# Fitting an antibody Fv to a bacterial MbtH domain protein

This site on a bacterial MbtH domain protein poses a mixed chemical problem. Flexible, positively charged arginines lie beside strands that expose aromatic rings and backbone polar groups. A binder has to cover the nonpolar surface while making up for the water it strips from everything else.

Target sequence: MNELVQRLSEGEHPVEASLRPEKTATALKESIDRGYVHIKFTDTRGGTDLGVRLDREASNFNEADFEHQTGKVQLVGNLTLNYVKVRCIADIDLATLEGKGYLEPVEA

Starting Fv: VH: QVQLVQSGAEVKKPGASVKVSCKAFGYTFTDYIIHWVRQAPGQGLEWVGWIDLEDGDTNYAQKFQGRVTMTRDTSISTAYMELSRLRSDDTAVYYCARSGENLGILGIWGQGTMVTVSS VL: DIQMTQSPSSVSASVGDRVTIACRASESVDKYLNWYQQRPGKAPQLLIYAGVFLQSGVPSRFSGSGSGTDFTLTINSLQPEDFATYYCQQYNSAPETFGGGTKLEIK

Predicted complex (target, then binder):
Amino acid sequence: MNELVQRLSEGEHPVEASLRPEKTATALKESIDRGYVHIKFTDTRGGTDLGVRLDREASNFNEADFEHQTGKVQLVGNLTLNYVKVRCIADIDLATLEGKGYLEPVEA
Amino acid sequence: QVQLVQSGAEVKKPGASVKVSCKAFGYTFTDYIIHWVRQAPGQGLEWVGWIDLEDGDTNYAQKFQGRVTMTRDTSISTAYMELSRLRSDDTAVYYCARSGENLGILGIWGQGTMVTVSS
Amino acid sequence: DIQMTQSPSSVSASVGDRVTIACRASESVDKYLNWYQQRPGKAPQLLIYAGVFLQSGVPSRFSGSGSGTDFTLTINSLQPEDFATYYCQQYNSAPETFGGGTKLEIK
């Protein structure tokens, strides 16, 4: 299995929402509504920005207040990283747009 | 400013070898991966392989396995691609391009090095 | 290997036009498809990654769509600097492969 995938699958890692052009809770909400979010793992060489196809039913928005930029979300979704299919699980604080996340390899 | 600067054009005969260099500026060299991609005249892009600049690990396209060697010199922030037993159909512009540890996204490219193989 | 087929191979258009360029994969690449622009005599430049996300500094008139096997690059309100060749690239499976290119020419 790819070394980066293994590393990001062990323990929890610092992440941030990677948003353009504006880094706001509103921009994050728009990305969630589109079903794709960018989650950047910041503890890798040069950072690792991942486009994640959200699994909305597995994600949790119950503590989120996007309008007031408070609370948090748990984002769960799927991607391929370096030819390995994985799930990404990330908890993001809406005030900072930062949090912790990890990967789970998915059997083909 | 982040950039990759490549060595100049080469003219080679069939059977020779060529070594192209790619010098990095403006970032921490060993934090990234260098890919080599070639483009024959009037043709599309073809991936040759990559080298991890931290440990020197490599991955080559099967087509080039046994003929290509990718190396780096971290003291001068320079990556190299050497292609041996050149054939006329190796005539192409050879690009270096940078990715992060997510290998598929080639965000920074060198200017290209023309390698002409003719008798 | 996954084969990437672009269409059309060339297109003529005028400044201000809306242009679409298609890329088809021989098997699913999910969303793991990039678009590059190559101006004559220059290296390629990344425009869009993961099918839909604009690279930093890329004008918003560029957009990507699609998933699985069928992808589209759209240029709204074509500008003179957009006359170039466009390449798609899959990175879902090794080896990474590129489409044959679409040359966009001024009418």

All structures and binding outcomes here are computed, not measured. Numbering is sequential along each chain and follows no antibody scheme.

In the starting model, acidic heavy-chain residues gather around target Arg45, while the light chain lies across the strands bearing target Tyr36, His38 and Thr80. Each variant is made from the baseline, the best design so far, and compared with it.

## Light E96W

With E96W installed, the Fv is predicted to be a far inferior binder. Light Glu96, in CDR-L3, rests against target Tyr83 and hydrogen-bonds to it. Tryptophan cannot accept that bond and may be too bulky here, but the variant yields no reliable complex in which to check.

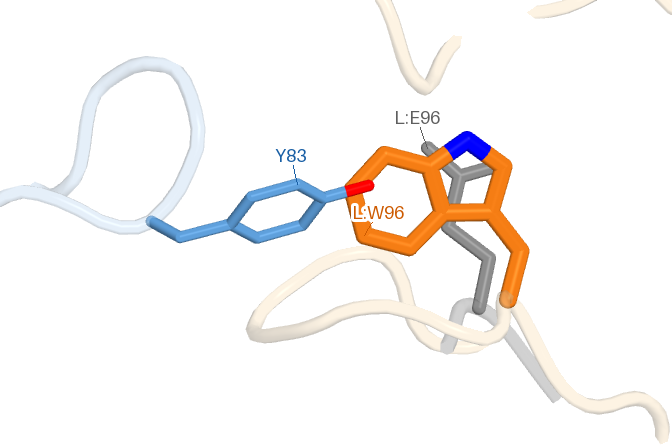
Light E96W laid onto the baseline pose beside target Tyr83, with the old side chain gray, the new one orange and the target blue. Only one of the repeated predictions is pictured each time, with dashes for its possible hydrogen bonds; the text follows the consensus of the predictions, so the two can differ.

## Heavy S99A

The S99A mutant looks like a large step backward in the prediction. Heavy Ser99, in CDR-H3, has no consistent contact with the target, yet the alanine variant cannot be placed with confidence. The hydroxyl may support the loop's shape, which interface contacts would not reveal.

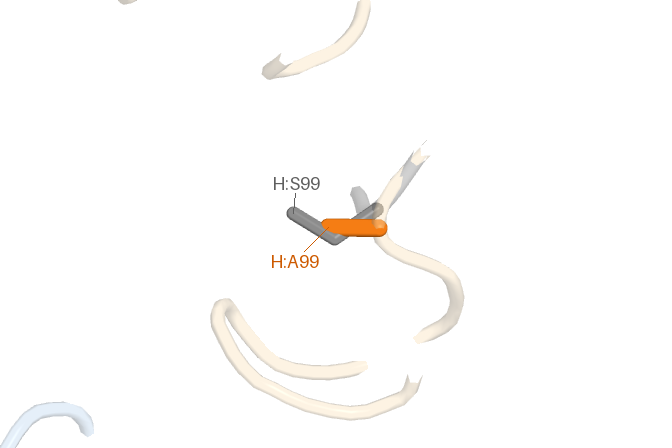
Heavy S99A laid onto the baseline pose, with no target residue near enough to draw.

## Light S93K

For S93K, predicted binding worsens sharply. Light Ser93, in CDR-L3, only grazes target Tyr83, and with lysine the binding mode becomes uncertain. A long cation could be unwelcome near an arginine-rich site, or its size alone could disturb the loop.

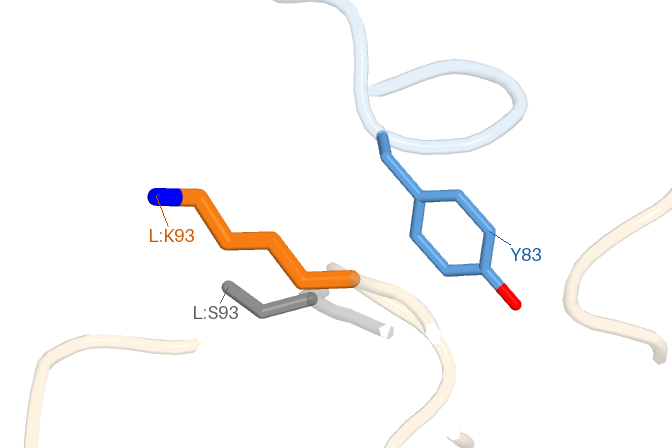
Light S93K laid onto the baseline pose near target Tyr83.

## Light K31L

Modeling suggests that the Fv gains affinity with K31L, which enters the baseline. Light Lys31, in CDR-L1, lies against target Tyr36. Leucine keeps that contact and also reaches target His38 and Gly51. Nearby, light Tyr32 meets target Gly51, and the light Ala50 backbone hydrogen-bonds to target His38. A branched hydrocarbon probably suits this patch because it covers the strands without burying a charge.

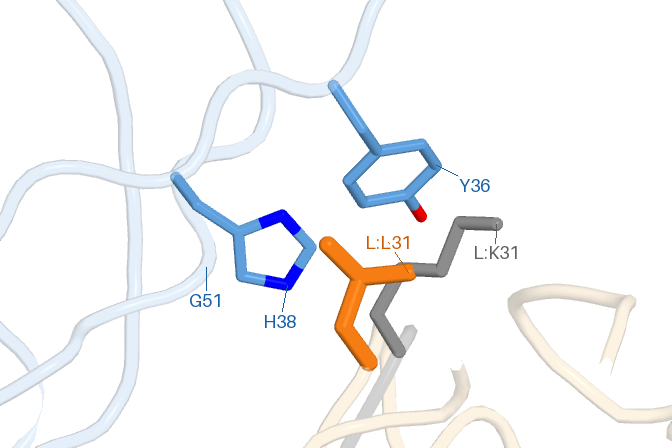
Light K31L with target Tyr36, His38 and Gly51, the previous binder laid onto the new pose.

## Light Y32N

With Y32N in place, the Fv is expected to be a superior binder, and the substitution is carried forward. In the baseline, light Tyr32 of CDR-L1 leans on target Gly51 and Thr80 and hydrogen-bonds to the Gly51 backbone. Asparagine gives up the packing and bonds to the target Thr80 backbone instead, so a short amide may fit this strand better.

The effects spread further: heavy Trp50 gains a hydrogen bond to target Tyr83, light Glu96 stops packing against that ring, and light Ala50 loses its bond to target His38.

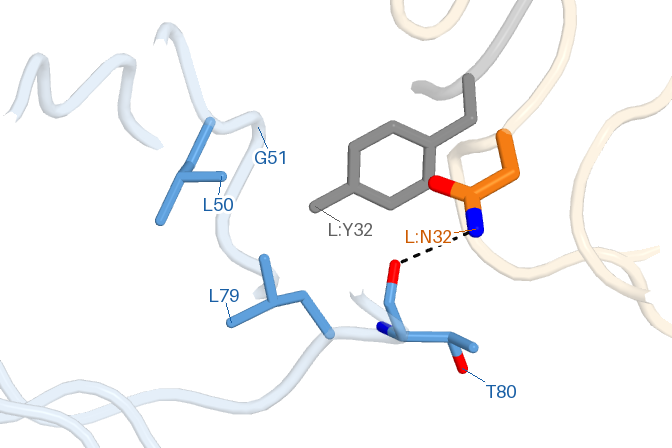
Light Y32N with target Leu50, Gly51, Leu79 and Thr80.

## Heavy N102G

Honestly, N102G looks like a wash in the model, so the baseline stands. Heavy Asn102, in CDR-H3, bonds to the target Asp49 backbone and touches target Leu81, whereas glycine makes a main-chain bond to the backbone of target Asn82. Heavy Glu101 and Leu103 lose their own bonds to Asn82 but pick up target Thr44 and Thr48, respectively. The loop seems to trade one arrangement for a comparable one.

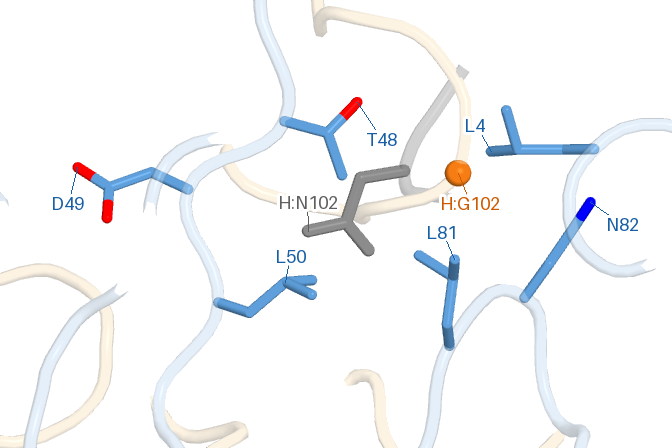
Heavy N102G among target residues including Asp49, Leu81 and Asn82.

## Light N92F

For N92F, computed binding holds, and the baseline keeps asparagine. Light Asn92, in CDR-L3, both touches and hydrogen-bonds to target Thr80. Phenylalanine retains only the packing, its larger nonpolar surface perhaps offsetting the lost bond.

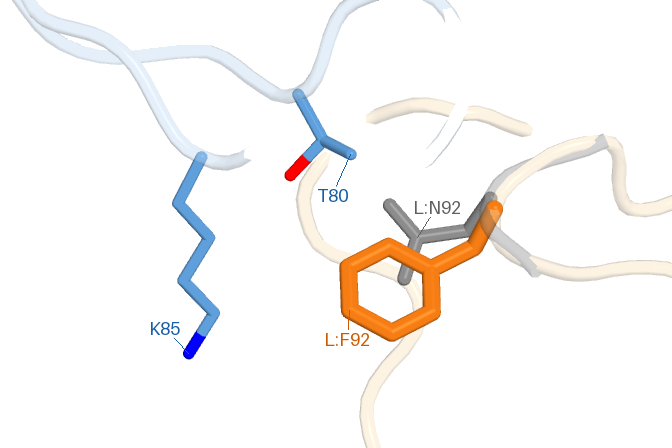
Light N92F with target Thr80 and Lys85.

## Heavy E101Y

Modeling suggests a loss of affinity with E101Y. Heavy Glu101, in CDR-H3, forms salt bridges with target Arg7 and Arg45, bonds to the Arg45 backbone and contacts target Leu4. Tyrosine preserves only the main-chain bond to target Asn82. It removes a like-charge approach to target Glu3, and heavy Ile33, Trp50 and Leu103 now touch target Met1, but this apparently does not repay the lost charge pairing.

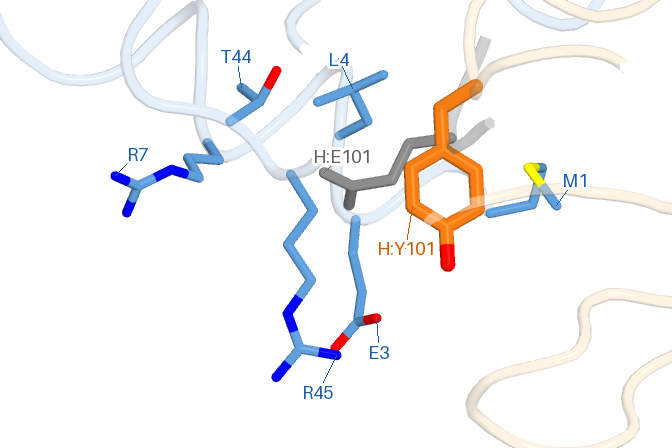
Heavy E101Y with target Met1, Glu3, Leu4, Arg7, Thr44 and Arg45.

## Light L54D

With L54D installed, the Fv is predicted to be an equivalent binder, and leucine stays. Light Leu54, in CDR-L2, hydrogen-bonds to target Arg20 through its backbone. Aspartate merely brushes that arginine, a reminder that neighboring opposite charges need not form a salt bridge.

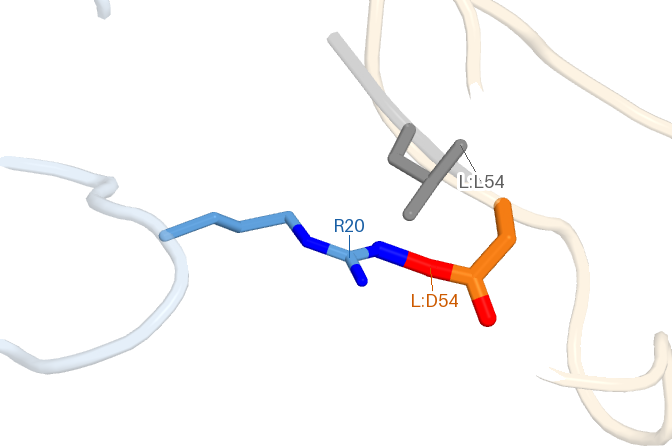
Light L54D beside target Arg20.

## Light G51M

The G51M mutant looks like a large improvement in predicted binding and becomes the baseline. Light Gly51, in CDR-L2, makes no lasting target contact, while methionine settles against target Tyr36. Its flexible, polarizable side chain suits an aromatic ring and plausibly fills unused space.

Light Asp30 also gains a hydrogen bond to the target Thr80 backbone, light Leu31 reaches target Arg53, and light Tyr49 bonds to target His38, although heavy Trp50 loses its bond to target Tyr83. Some of the benefit may therefore come from better seating of the light chain.

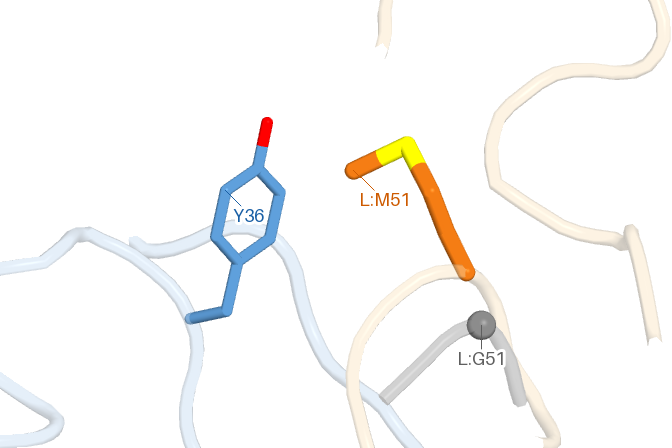
Light G51M beside target Tyr36.

## Light S93Y

For S93Y, modeled binding deteriorates greatly. Tyrosine at light position 93 skims target Tyr83 just as serine does, and elsewhere light Leu54 loses its backbone bond to target Arg20. These contacts hardly explain so large a drop. Since lysine also fares badly here, size is a likelier common cause than charge.

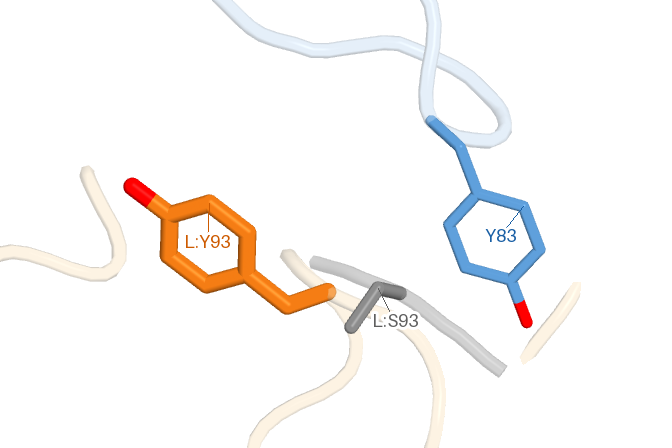
Light S93Y near target Tyr83.

## Heavy Y32M

The calculations suggest that the Fv loses affinity with Y32M. Heavy Tyr32, in CDR-H1, covers target Gly46, but methionine finds no stable partner. The salt bridge from heavy Asp52 to target Arg45 also disappears, as does packing of heavy Asn102 against target Leu81 and light Tyr49 against target His38. Heavy Trp50 and Leu103 gain contacts with target Tyr83, evidently without compensating. The original ring may help brace the surrounding interface.

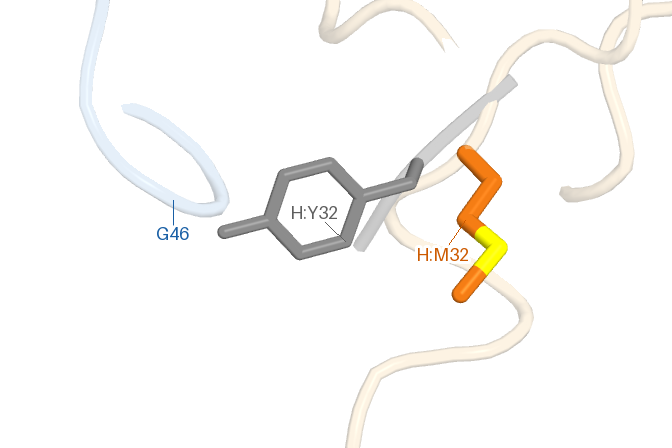
Heavy Y32M beside target Gly46.

## Heavy E54N

With E54N in place, the Fv is expected to bind about equally well, leaving the baseline unchanged. Heavy Glu54, in CDR-H2, lies along target Arg45 and forms a salt bridge with it, while asparagine keeps just the packing. This charge may be dispensable because heavy Asp52 and Glu101 already pair with the same arginine.

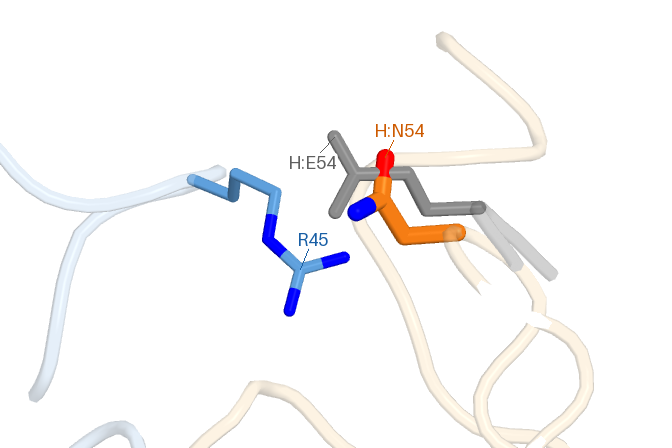
Heavy E54N beside target Arg45.

## Heavy T30L

The T30L mutant looks neutral in the prediction and is not retained. Heavy Thr30, in CDR-H1, bonds to target Arg45 through its main chain. Leucine does the same, which probably explains the tolerance.

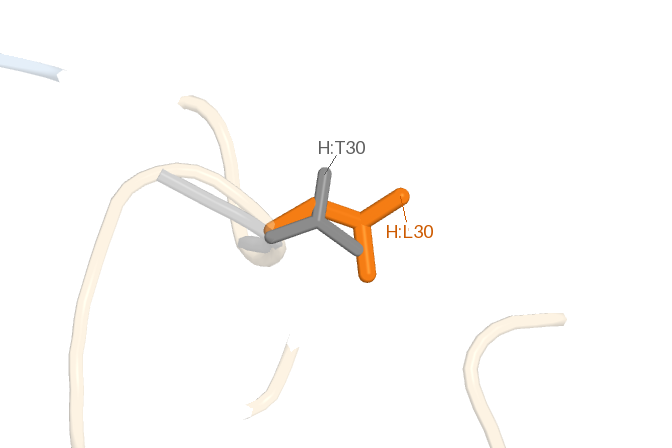
Heavy T30L, with no target residue near enough to draw.

## Light A94P

For A94P, predicted binding is essentially unchanged, and alanine remains. Light Ala94, in CDR-L3, sits against target Tyr83, as does proline. Either compact nonpolar residue seems adequate, with no evident advantage from proline's rigidity.

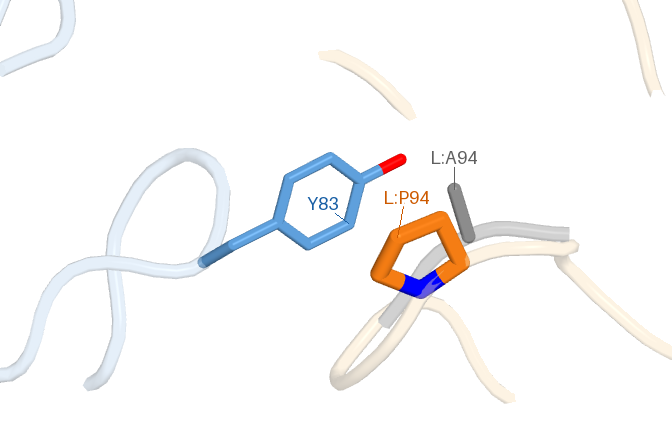
Light A94P beside target Tyr83.

## Light L54Q

Modeling suggests that the Fv retains its affinity with L54Q, and the baseline stands. Glutamine preserves the backbone bond from light Leu54 to target Arg20. Taken with the aspartate variant, this implies that the side chain here contributes little.

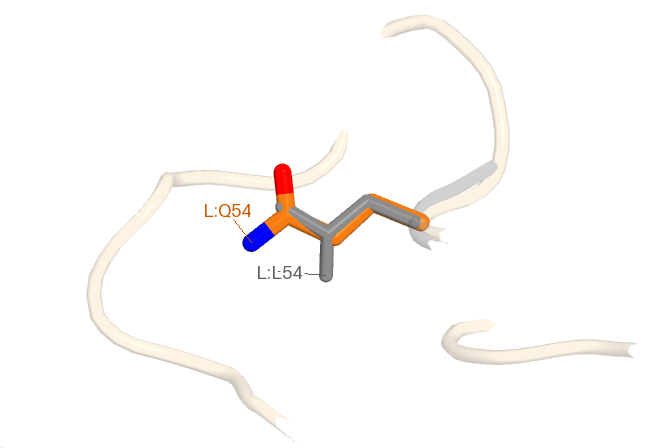
Light L54Q, with no target residue close enough to be shown.

## The best design and what this target wants

The best design carries light K31L+Y32N+G51M. Its interface is modeled with confidence, and it is predicted to bind far better than the starting Fv.

Final Fv: VH: QVQLVQSGAEVKKPGASVKVSCKAFGYTFTDYIIHWVRQAPGQGLEWVGWIDLEDGDTNYAQKFQGRVTMTRDTSISTAYMELSRLRSDDTAVYYCARSGENLGILGIWGQGTMVTVSS VL: DIQMTQSPSSVSASVGDRVTIACRASESVDLNLNWYQQRPGKAPQLLIYAMVFLQSGVPSRFSGSGSGTDFTLTINSLQPEDFATYYCQQYNSAPETFGGGTKLEIK

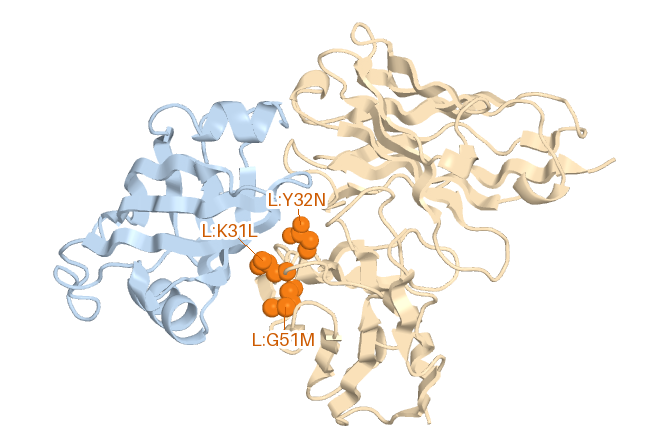
The whole final complex, with the target pale blue, the Fv pale orange and the side chains that differ from the start as orange spheres.

On the heavy chain, the predictions favor a carboxylate at position 101 to pair with target Arg7 and Arg45, supported by heavy Asp52, and a tyrosine at heavy position 32 over target Gly46. On the light chain, they favor nonpolar side chains at positions 31 and 51, covering the strand surface around target Tyr36, Gly51 and Arg53, and a short amide at light position 32 to bond to the target Thr80 backbone.

Heavy positions 30, 54 and 102 and light positions 54, 92 and 94 tolerate the substitutions tried, without a predicted gain. The models argue against large residues at light position 93, tryptophan in place of light Glu96, and removal of the heavy Ser99 hydroxyl. Those serines scarcely meet the target, if at all, so sparse contact is no assurance that a position is free to change.